A lysine on an exposed strand marked the site, with a loop just before it and an acidic helix just beyond. It belonged to the target, the sulfurtransferase complex subunit TusB from Candidatus Lokiarchaeota.

Target sequence: MQEKKKIVYLYGFSHTNDAKFDILFEIIQEHSQLNIDMIIIFLHDGVIGTSKRTLTTEKLRNLLNLPISVYALIPDIKARGMDPKTLNDKVKGIGYDQLVDVLVESEKIVSWM

The binder was an antibody Fv, with its heavy chain (HC) and light chain (LC) each numbered sequentially.

Starting sequences: VH: QVQLVQSGGGLVKPGGSLRLSCAASGFTFSRSRMSWIRQAPGKGLEWVSDITAIRGTTEYADFVKGRLTISRDNVKNSMYLHMNSLRVEDTAVYYCARHLQGYFVWGQGTLVTVSA VL: EIVMTQSPGTLSLSPGETATLSCRASQMDYPNAVAWYQQRRGQAPRLLIYGDYNRATDTPDRFRGSGSGTDFILTISRLEPEDFAVYYCQYDYNGISTFGQGTKLEIK

Binder residues carry HC or LC here, and unprefixed residues belong to the target. At the outset, LC Asn32 lay against the lysine, Lys92, while HC Arg31 and HC Arg33 faced the helix. Nothing was measured in the laboratory; all structures and binding outcomes were computational predictions.

## Round 1: LC Pro31

Histidine went in place of LC Pro31, which rested on Leu87 from CDR-L1. With this substitution, predicted affinity fell. No reliable pose emerged, though proline's compact, rigid ring may have helped shape the loop. The starting design remained the parent, the best design so far.

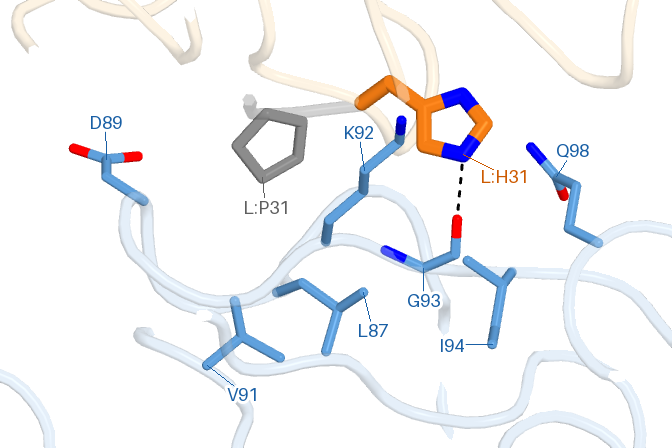
Histidine (orange) in place of LC Pro31 (gray), with target residues in blue, including Leu87, Val91 and Gly93. Each close-up shows one of several predicted models, with close polar atoms joined by dashes; the text goes by what most predictions agree on, which may be fewer bonds.

## Round 2: LC Asn32 and LC Tyr53

Serines went in place of LC Asn32, which hydrogen-bonded to the backbone of Asp89 and Val91, and LC Tyr53, which grazed Asp89 and Lys90 from CDR-L2. Afterward, the binder showed a predicted loss in affinity relative to the parent. It could not be placed with confidence, and neither substitution could be blamed alone.

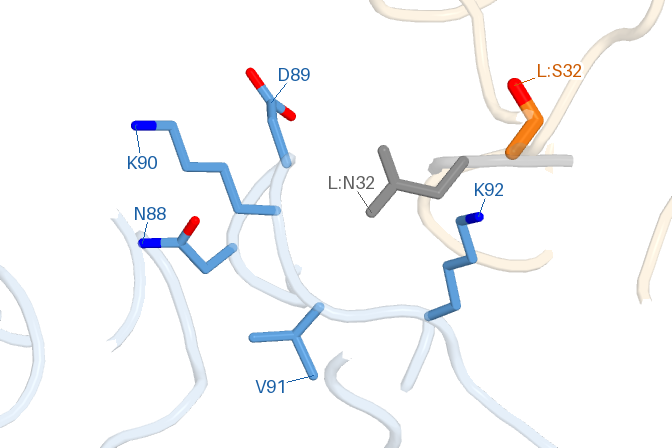
Serine in place of LC Asn32, with the target stretch from Asn88 to Lys92.

## Round 3: LC Tyr53

Glycine in place of LC Tyr53 removed the ring beside Asp89 and Lys90. Modelled engagement with the target faded sharply. The pose was uncertain, and such faint contacts hardly explained the loss; glycine may have made CDR-L2 too flexible.

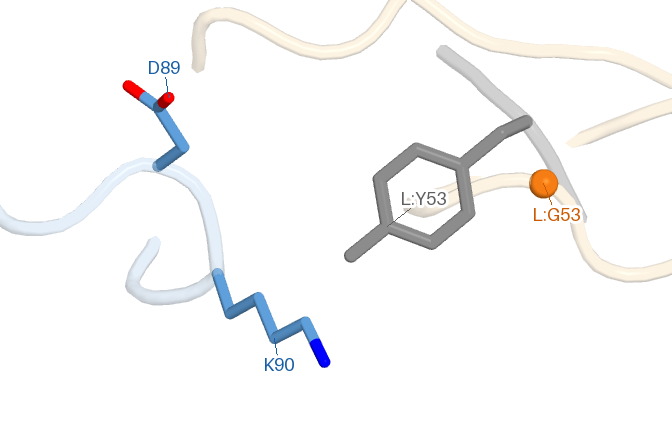
Glycine in place of LC Tyr53, with Asp89 and Lys90.

## Round 4: LC Asn94

Aspartate went in place of LC Asn94, a CDR-L3 residue that only brushed Gly95 and Gln98. The variant was expected to bind far more tightly, and it became the parent.

LC Asp94 hydrogen-bonded to the backbone of Gly95, Asp97 and Gln98, where the helix began. A helix's first turn exposes amide NH groups, so the carboxylate probably served as a cap, outweighing repulsion from Asp97. Elsewhere, LC Pro31 gained a backbone hydrogen bond with Gly93, while LC Asn32 lost its bond to Asp89 and its packing on Lys92.

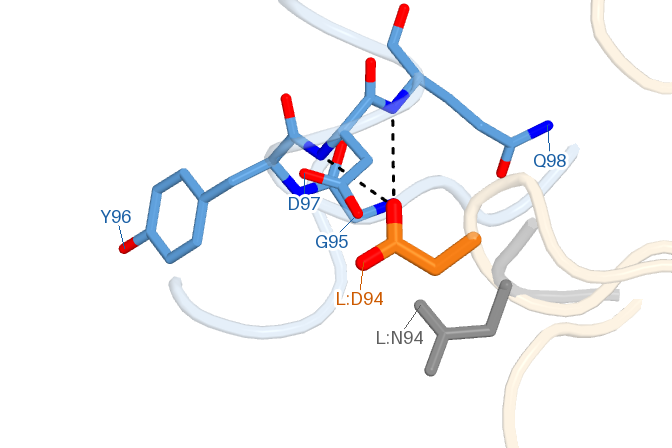
Aspartate in place of LC Asn94, with Gly95, Tyr96, Asp97 and Gln98.

## Round 5: HC Gln101 and LC Val34

Valine in place of HC Gln101 came with isoleucine in place of LC Val34. The CDR-H3 glutamine had touched Val102 and bonded through its backbone to Lys92; LC Val34 had no lasting target contact. Predicted binding was stronger than the parent's, and both substitutions were carried forward.

HC Val101 settled against Tyr71 and Lys92, whose ring and methylene chain plausibly suited a small hydrophobic group. HC Arg98 also gained a salt bridge with Glu105. LC Ile34 stayed off the target, but could have contributed indirectly.

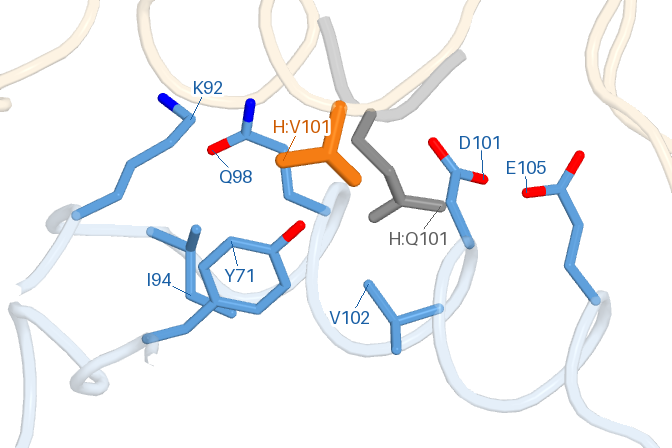
Valine in place of HC Gln101, with Tyr71, Lys92, Ile94 and Val102.

## Round 6: HC Arg33 and LC Pro31

Isoleucine went in place of HC Arg33, the salt-bridge partner of Asp101, and valine in place of LC Pro31, which met Pro84, Leu87 and Gly93. With both installed, computed affinity fell steeply. No dependable pose remained. The missing charge pair, a looser CDR-L1, or both could have been responsible.

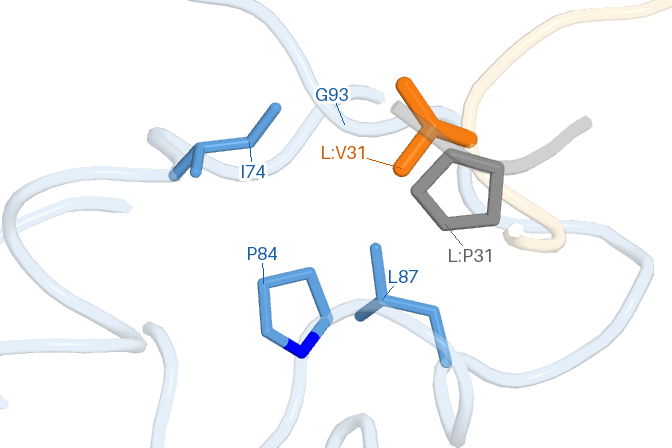
Valine in place of LC Pro31, with Ile74, Pro84, Leu87 and Gly93.

## Round 7: HC Val101 and LC Asp94

Histidine in place of HC Val101 changed the contact with Tyr71 and Lys92, and phenylalanine in place of LC Asp94 changed the one at the helix's start. The binder then showed a large predicted loss in affinity. Its position was unresolved. Phenylalanine cannot cap a helix, and histidine may have fitted poorly, but their effects were not separated.

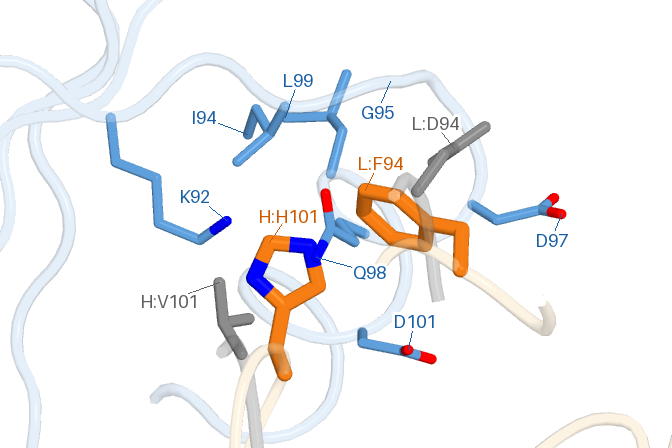
Phenylalanine in place of LC Asp94 and histidine in place of HC Val101, laid onto the parent's pose with Lys92, Gly95, Asp97 and Gln98.

## Round 8: HC Arg31

Tyrosine went in place of HC Arg31, which lay along Val104 and Glu105 from CDR-H1 and hydrogen-bonded to the Val104 backbone. Engagement was predicted to fade. The ring preserved the packing without the hydrogen bond, suggesting that uncharged bulk suited this acidic helix end less well.

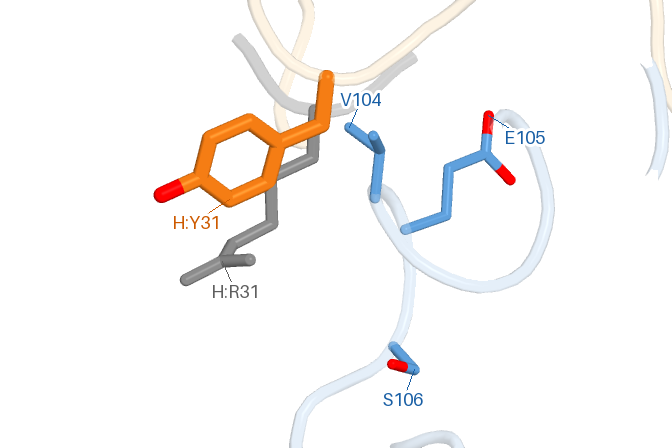
Tyrosine in place of HC Arg31, with Val104, Glu105 and Ser106.

## Round 9: HC Ser32 and LC Asp92

Alanine went in place of HC Ser32, which hydrogen-bonded to Glu105. Phenylalanine went in place of LC Asp92 in CDR-L3, which formed a salt bridge with Lys92 and a hydrogen bond with Gln98. This variant was expected to bind more weakly than the parent. The new residues merely skimmed Glu105 and Gln98, respectively, and the polar bonds lost at either position might have mattered.

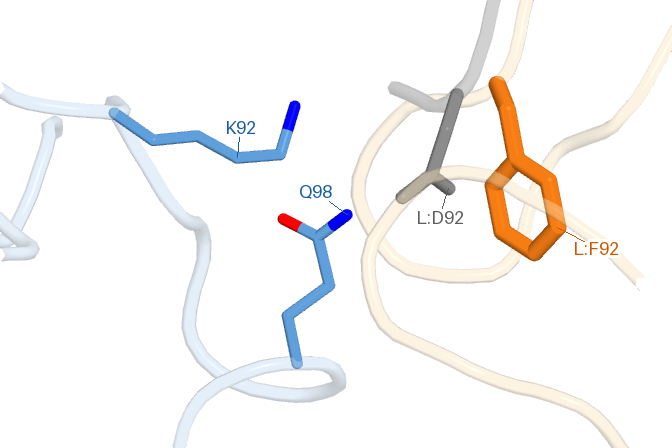
Phenylalanine in place of LC Asp92, with Lys92 and Gln98.

## Round 10: HC Val101

Serine went in place of HC Val101, the neighbor of Tyr71 and Lys92. Computed binding was far weaker than the parent's. Serine made only glancing contacts, and a new hydrogen bond from LC Tyr30 to Lys78 did not compensate. This lone substitution supported the idea that the position needed nonpolar packing.

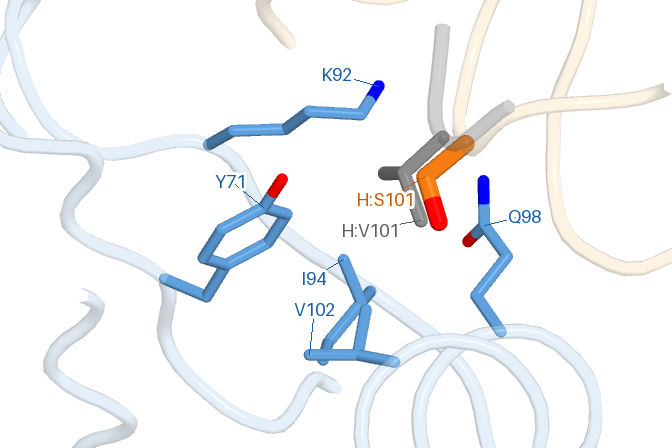
Serine in place of HC Val101, with Tyr71, Lys92, Gln98 and Val102.

## Round 11: HC Ala53 and LC Asp92

Glycine went in place of HC Ala53, which grazed Val104 from CDR-H2, and tyrosine in place of LC Asp92, the partner of Lys92 and Gln98. With these in the binder, predicted affinity held, and the parent was retained.

Glycine made no steady contact. Tyrosine gave up the salt bridge but leaned on Asp97 and Gln98 and hydrogen-bonded to Asp97. Its hydroxyl, which phenylalanine lacks, may have helped balance the exchange.

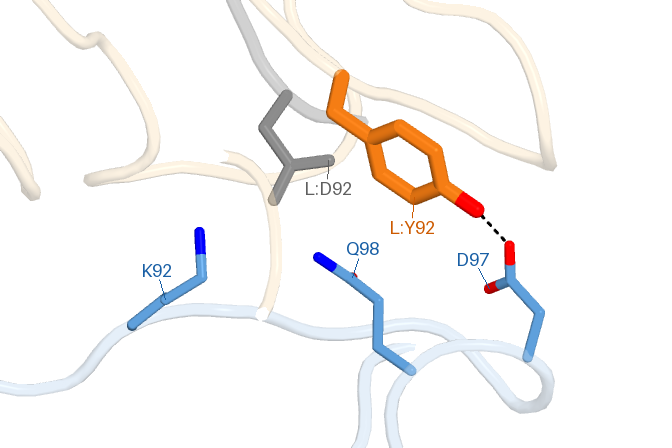
Tyrosine in place of LC Asp92, with Lys92, Asp97 and Gln98.

## Round 12: HC Arg31

Leucine went in place of HC Arg31, beside Val104 and Glu105. Afterward, the model showed a large loss in affinity. Like tyrosine, leucine kept the packing but lost the bond to the Val104 backbone, and LC Tyr53 lost its own to Asp89. A bulky hydrocarbon was probably a poor neighbor for the target's carbonyl and carboxylate oxygens.

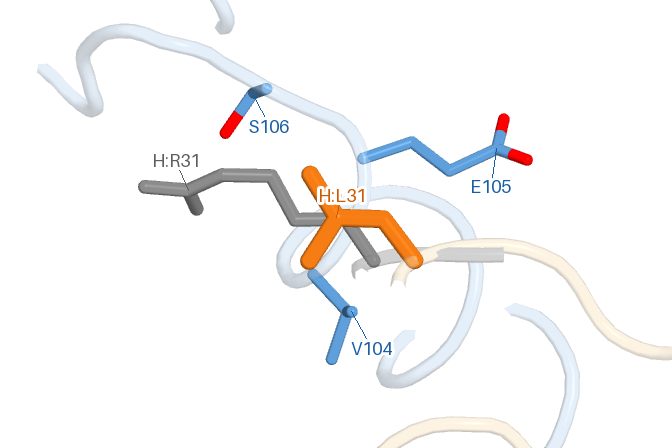
Leucine in place of HC Arg31, with Val104, Glu105 and Ser106.

## Round 13: HC Phe27 and LC Tyr30

Serine went in place of HC Phe27, which touched Glu3 from CDR-H1, and alanine in place of LC Tyr30, which covered Ile74, Ile94 and Gly95 from CDR-L1. Predicted engagement faded greatly. Serine lost touch with the target, alanine reached only Ile74, and HC Arg98 parted from Glu105. Either ring could have supplied important packing or loop support.

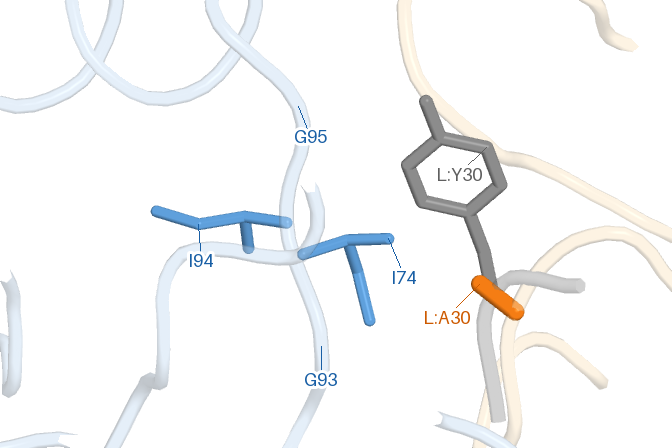
Alanine in place of LC Tyr30, with Ile74, Gly93, Ile94 and Gly95.

## Round 14: HC Arg98

Aspartate in place of HC Arg98 reversed a CDR-H3 charge that paired with Glu3 and Glu105 while lying near Lys6. The variant was expected to bind more weakly. Aspartate found no stable partner, not even Lys6, suggesting that the glutamates set the local charge preference.

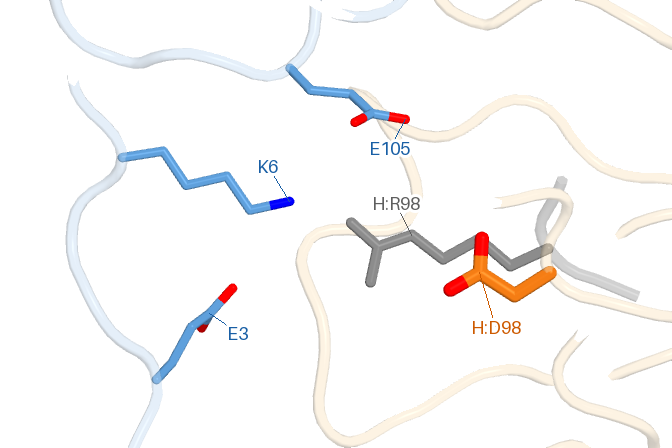
Aspartate in place of HC Arg98, with Glu3, Lys6 and Glu105.

## Round 15: HC Arg31 and HC Ile54

Glycine in place of HC Arg31 accompanied tryptophan in place of HC Ile54 in CDR-H2. Both old residues had pressed against Val104. Modelled binding was on par with that of the parent, which was kept.

Glycine scarcely reached the helix, while tryptophan spread across Val100 and Val104. The broader packing may have offset the missing arginine, or glycine may have avoided the cost of uncharged bulk beside Glu105.

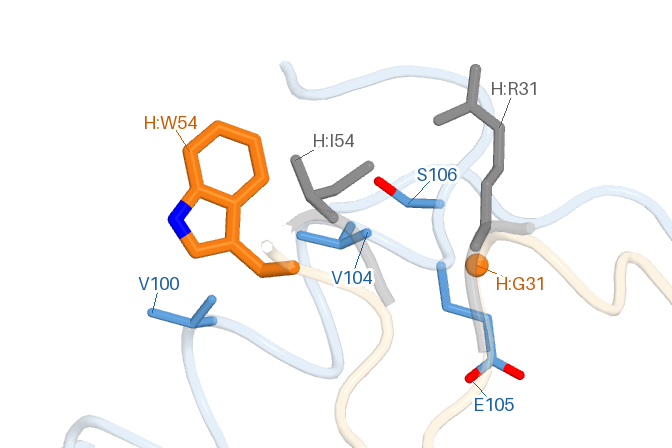
Glycine in place of HC Arg31 and tryptophan in place of HC Ile54, with Val100, Val104 and Glu105.

## Round 16: HC Arg31 and HC Ser32

Lysine went in place of HC Arg31 and proline in place of HC Ser32, which had hydrogen-bonded to the Val104 backbone and to Glu105, respectively. With this pair, predicted affinity fell. Lysine reached the Ser106 backbone and formed a salt bridge with Glu107, while proline simply rested on Glu105. The lost hydrogen bonds or a constrained loop may have outweighed the new charge pair.

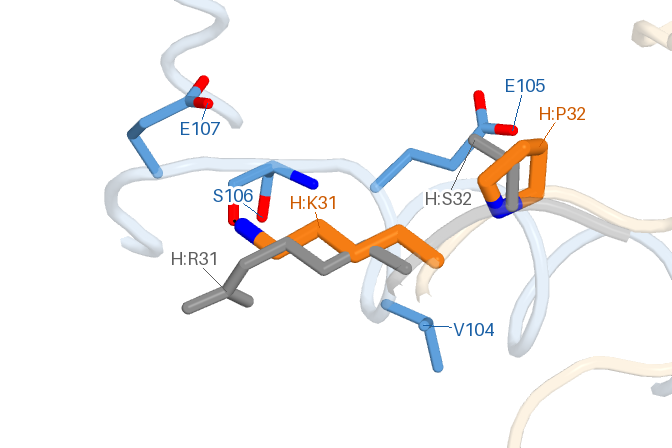
Lysine in place of HC Arg31 and proline in place of HC Ser32, with Val104 through Glu107.

## Round 17: LC Tyr53

Valine went in place of LC Tyr53, which in this parent hydrogen-bonded to the backbone of Asp89 and Lys90. The binder showed rough parity in computed affinity, and the substitution was not adopted. Valine made no persistent contact, so those bonds seemed dispensable. The earlier loss with glycine more plausibly reflected loop shape, although the parent had since changed.

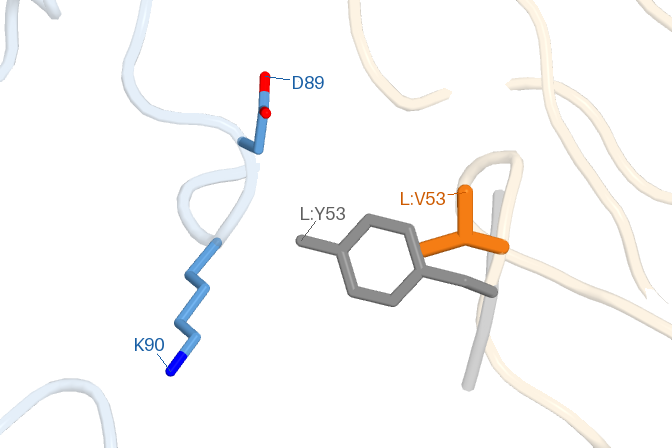
Valine in place of LC Tyr53, with Asp89 and Lys90.

## Round 18: HC His99

Lysine went in place of HC His99, a CDR-H3 residue without a steady target contact. Engagement was predicted to intensify, and the variant became the parent.

Lysine also stayed clear of the target, so direct contacts did not explain the gain. Elsewhere, LC Asp92 added a backbone hydrogen bond to Lys92, LC Tyr30 shifted from Ile74 to Lys85, and LC Tyr93 took up Ile74, while some packing on Asp89 and Gly95 disappeared. The loops may have been reseated indirectly.

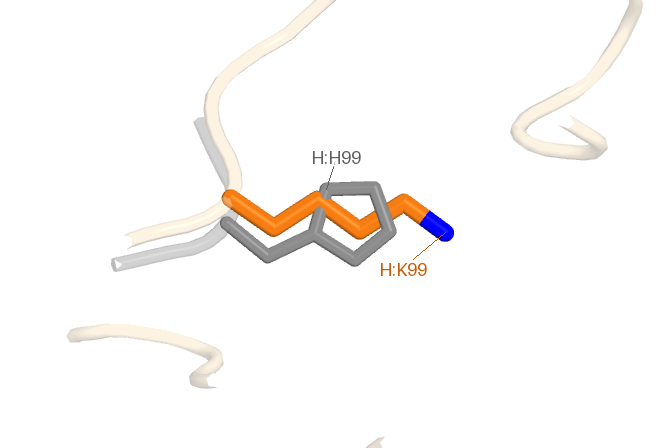
Lysine in place of HC His99, with no target residue near enough to draw.

## What the predictions favored

The best design came from round 18 and was predicted to bind far more tightly than the start. It carried aspartate in place of LC Asn94, isoleucine in place of LC Val34, valine in place of HC Gln101 and lysine in place of HC His99.

Final sequences: VH: QVQLVQSGGGLVKPGGSLRLSCAASGFTFSRSRMSWIRQAPGKGLEWVSDITAIRGTTEYADFVKGRLTISRDNVKNSMYLHMNSLRVEDTAVYYCARKLVGYFVWGQGTLVTVSA VL: EIVMTQSPGTLSLSPGETATLSCRASQMDYPNAIAWYQQRRGQAPRLLIYGDYNRATDTPDRFRGSGSGTDFILTISRLEPEDFAVYYCQYDYDGISTFGQGTKLEIK

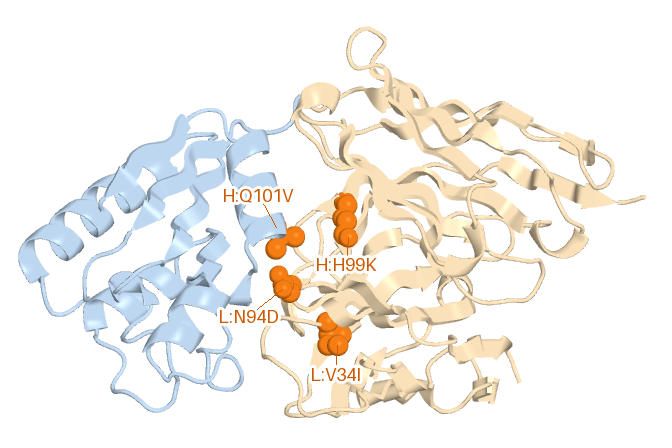
The final complex, with the target pale blue, the binder pale orange and side chains that differ from the start as orange spheres.

The predictions most clearly favored a carboxylate at LC 94, facing the backbone around Gly95, and a compact hydrophobic side chain at HC 101, against Tyr71 and Lys92. They also favored arginine at HC 31 beside Val104 and Glu105, arginine at HC 98 for Glu3 and Glu105, and lysine at HC 99, away from the target. Support for HC Phe27, HC Ser32, HC Arg33, LC Tyr30 and LC Asn32 was less certain, since each was changed only as part of a pair. LC 92 appeared to accept either aspartate or a hydrogen-bonding tyrosine.

The predictions argued against uncharged bulk at HC 31, a negative charge at HC 98 and serine at HC 101. They also favored keeping proline at LC 31 and avoiding glycine at LC 53, probably to preserve the shape of the loops that met the target.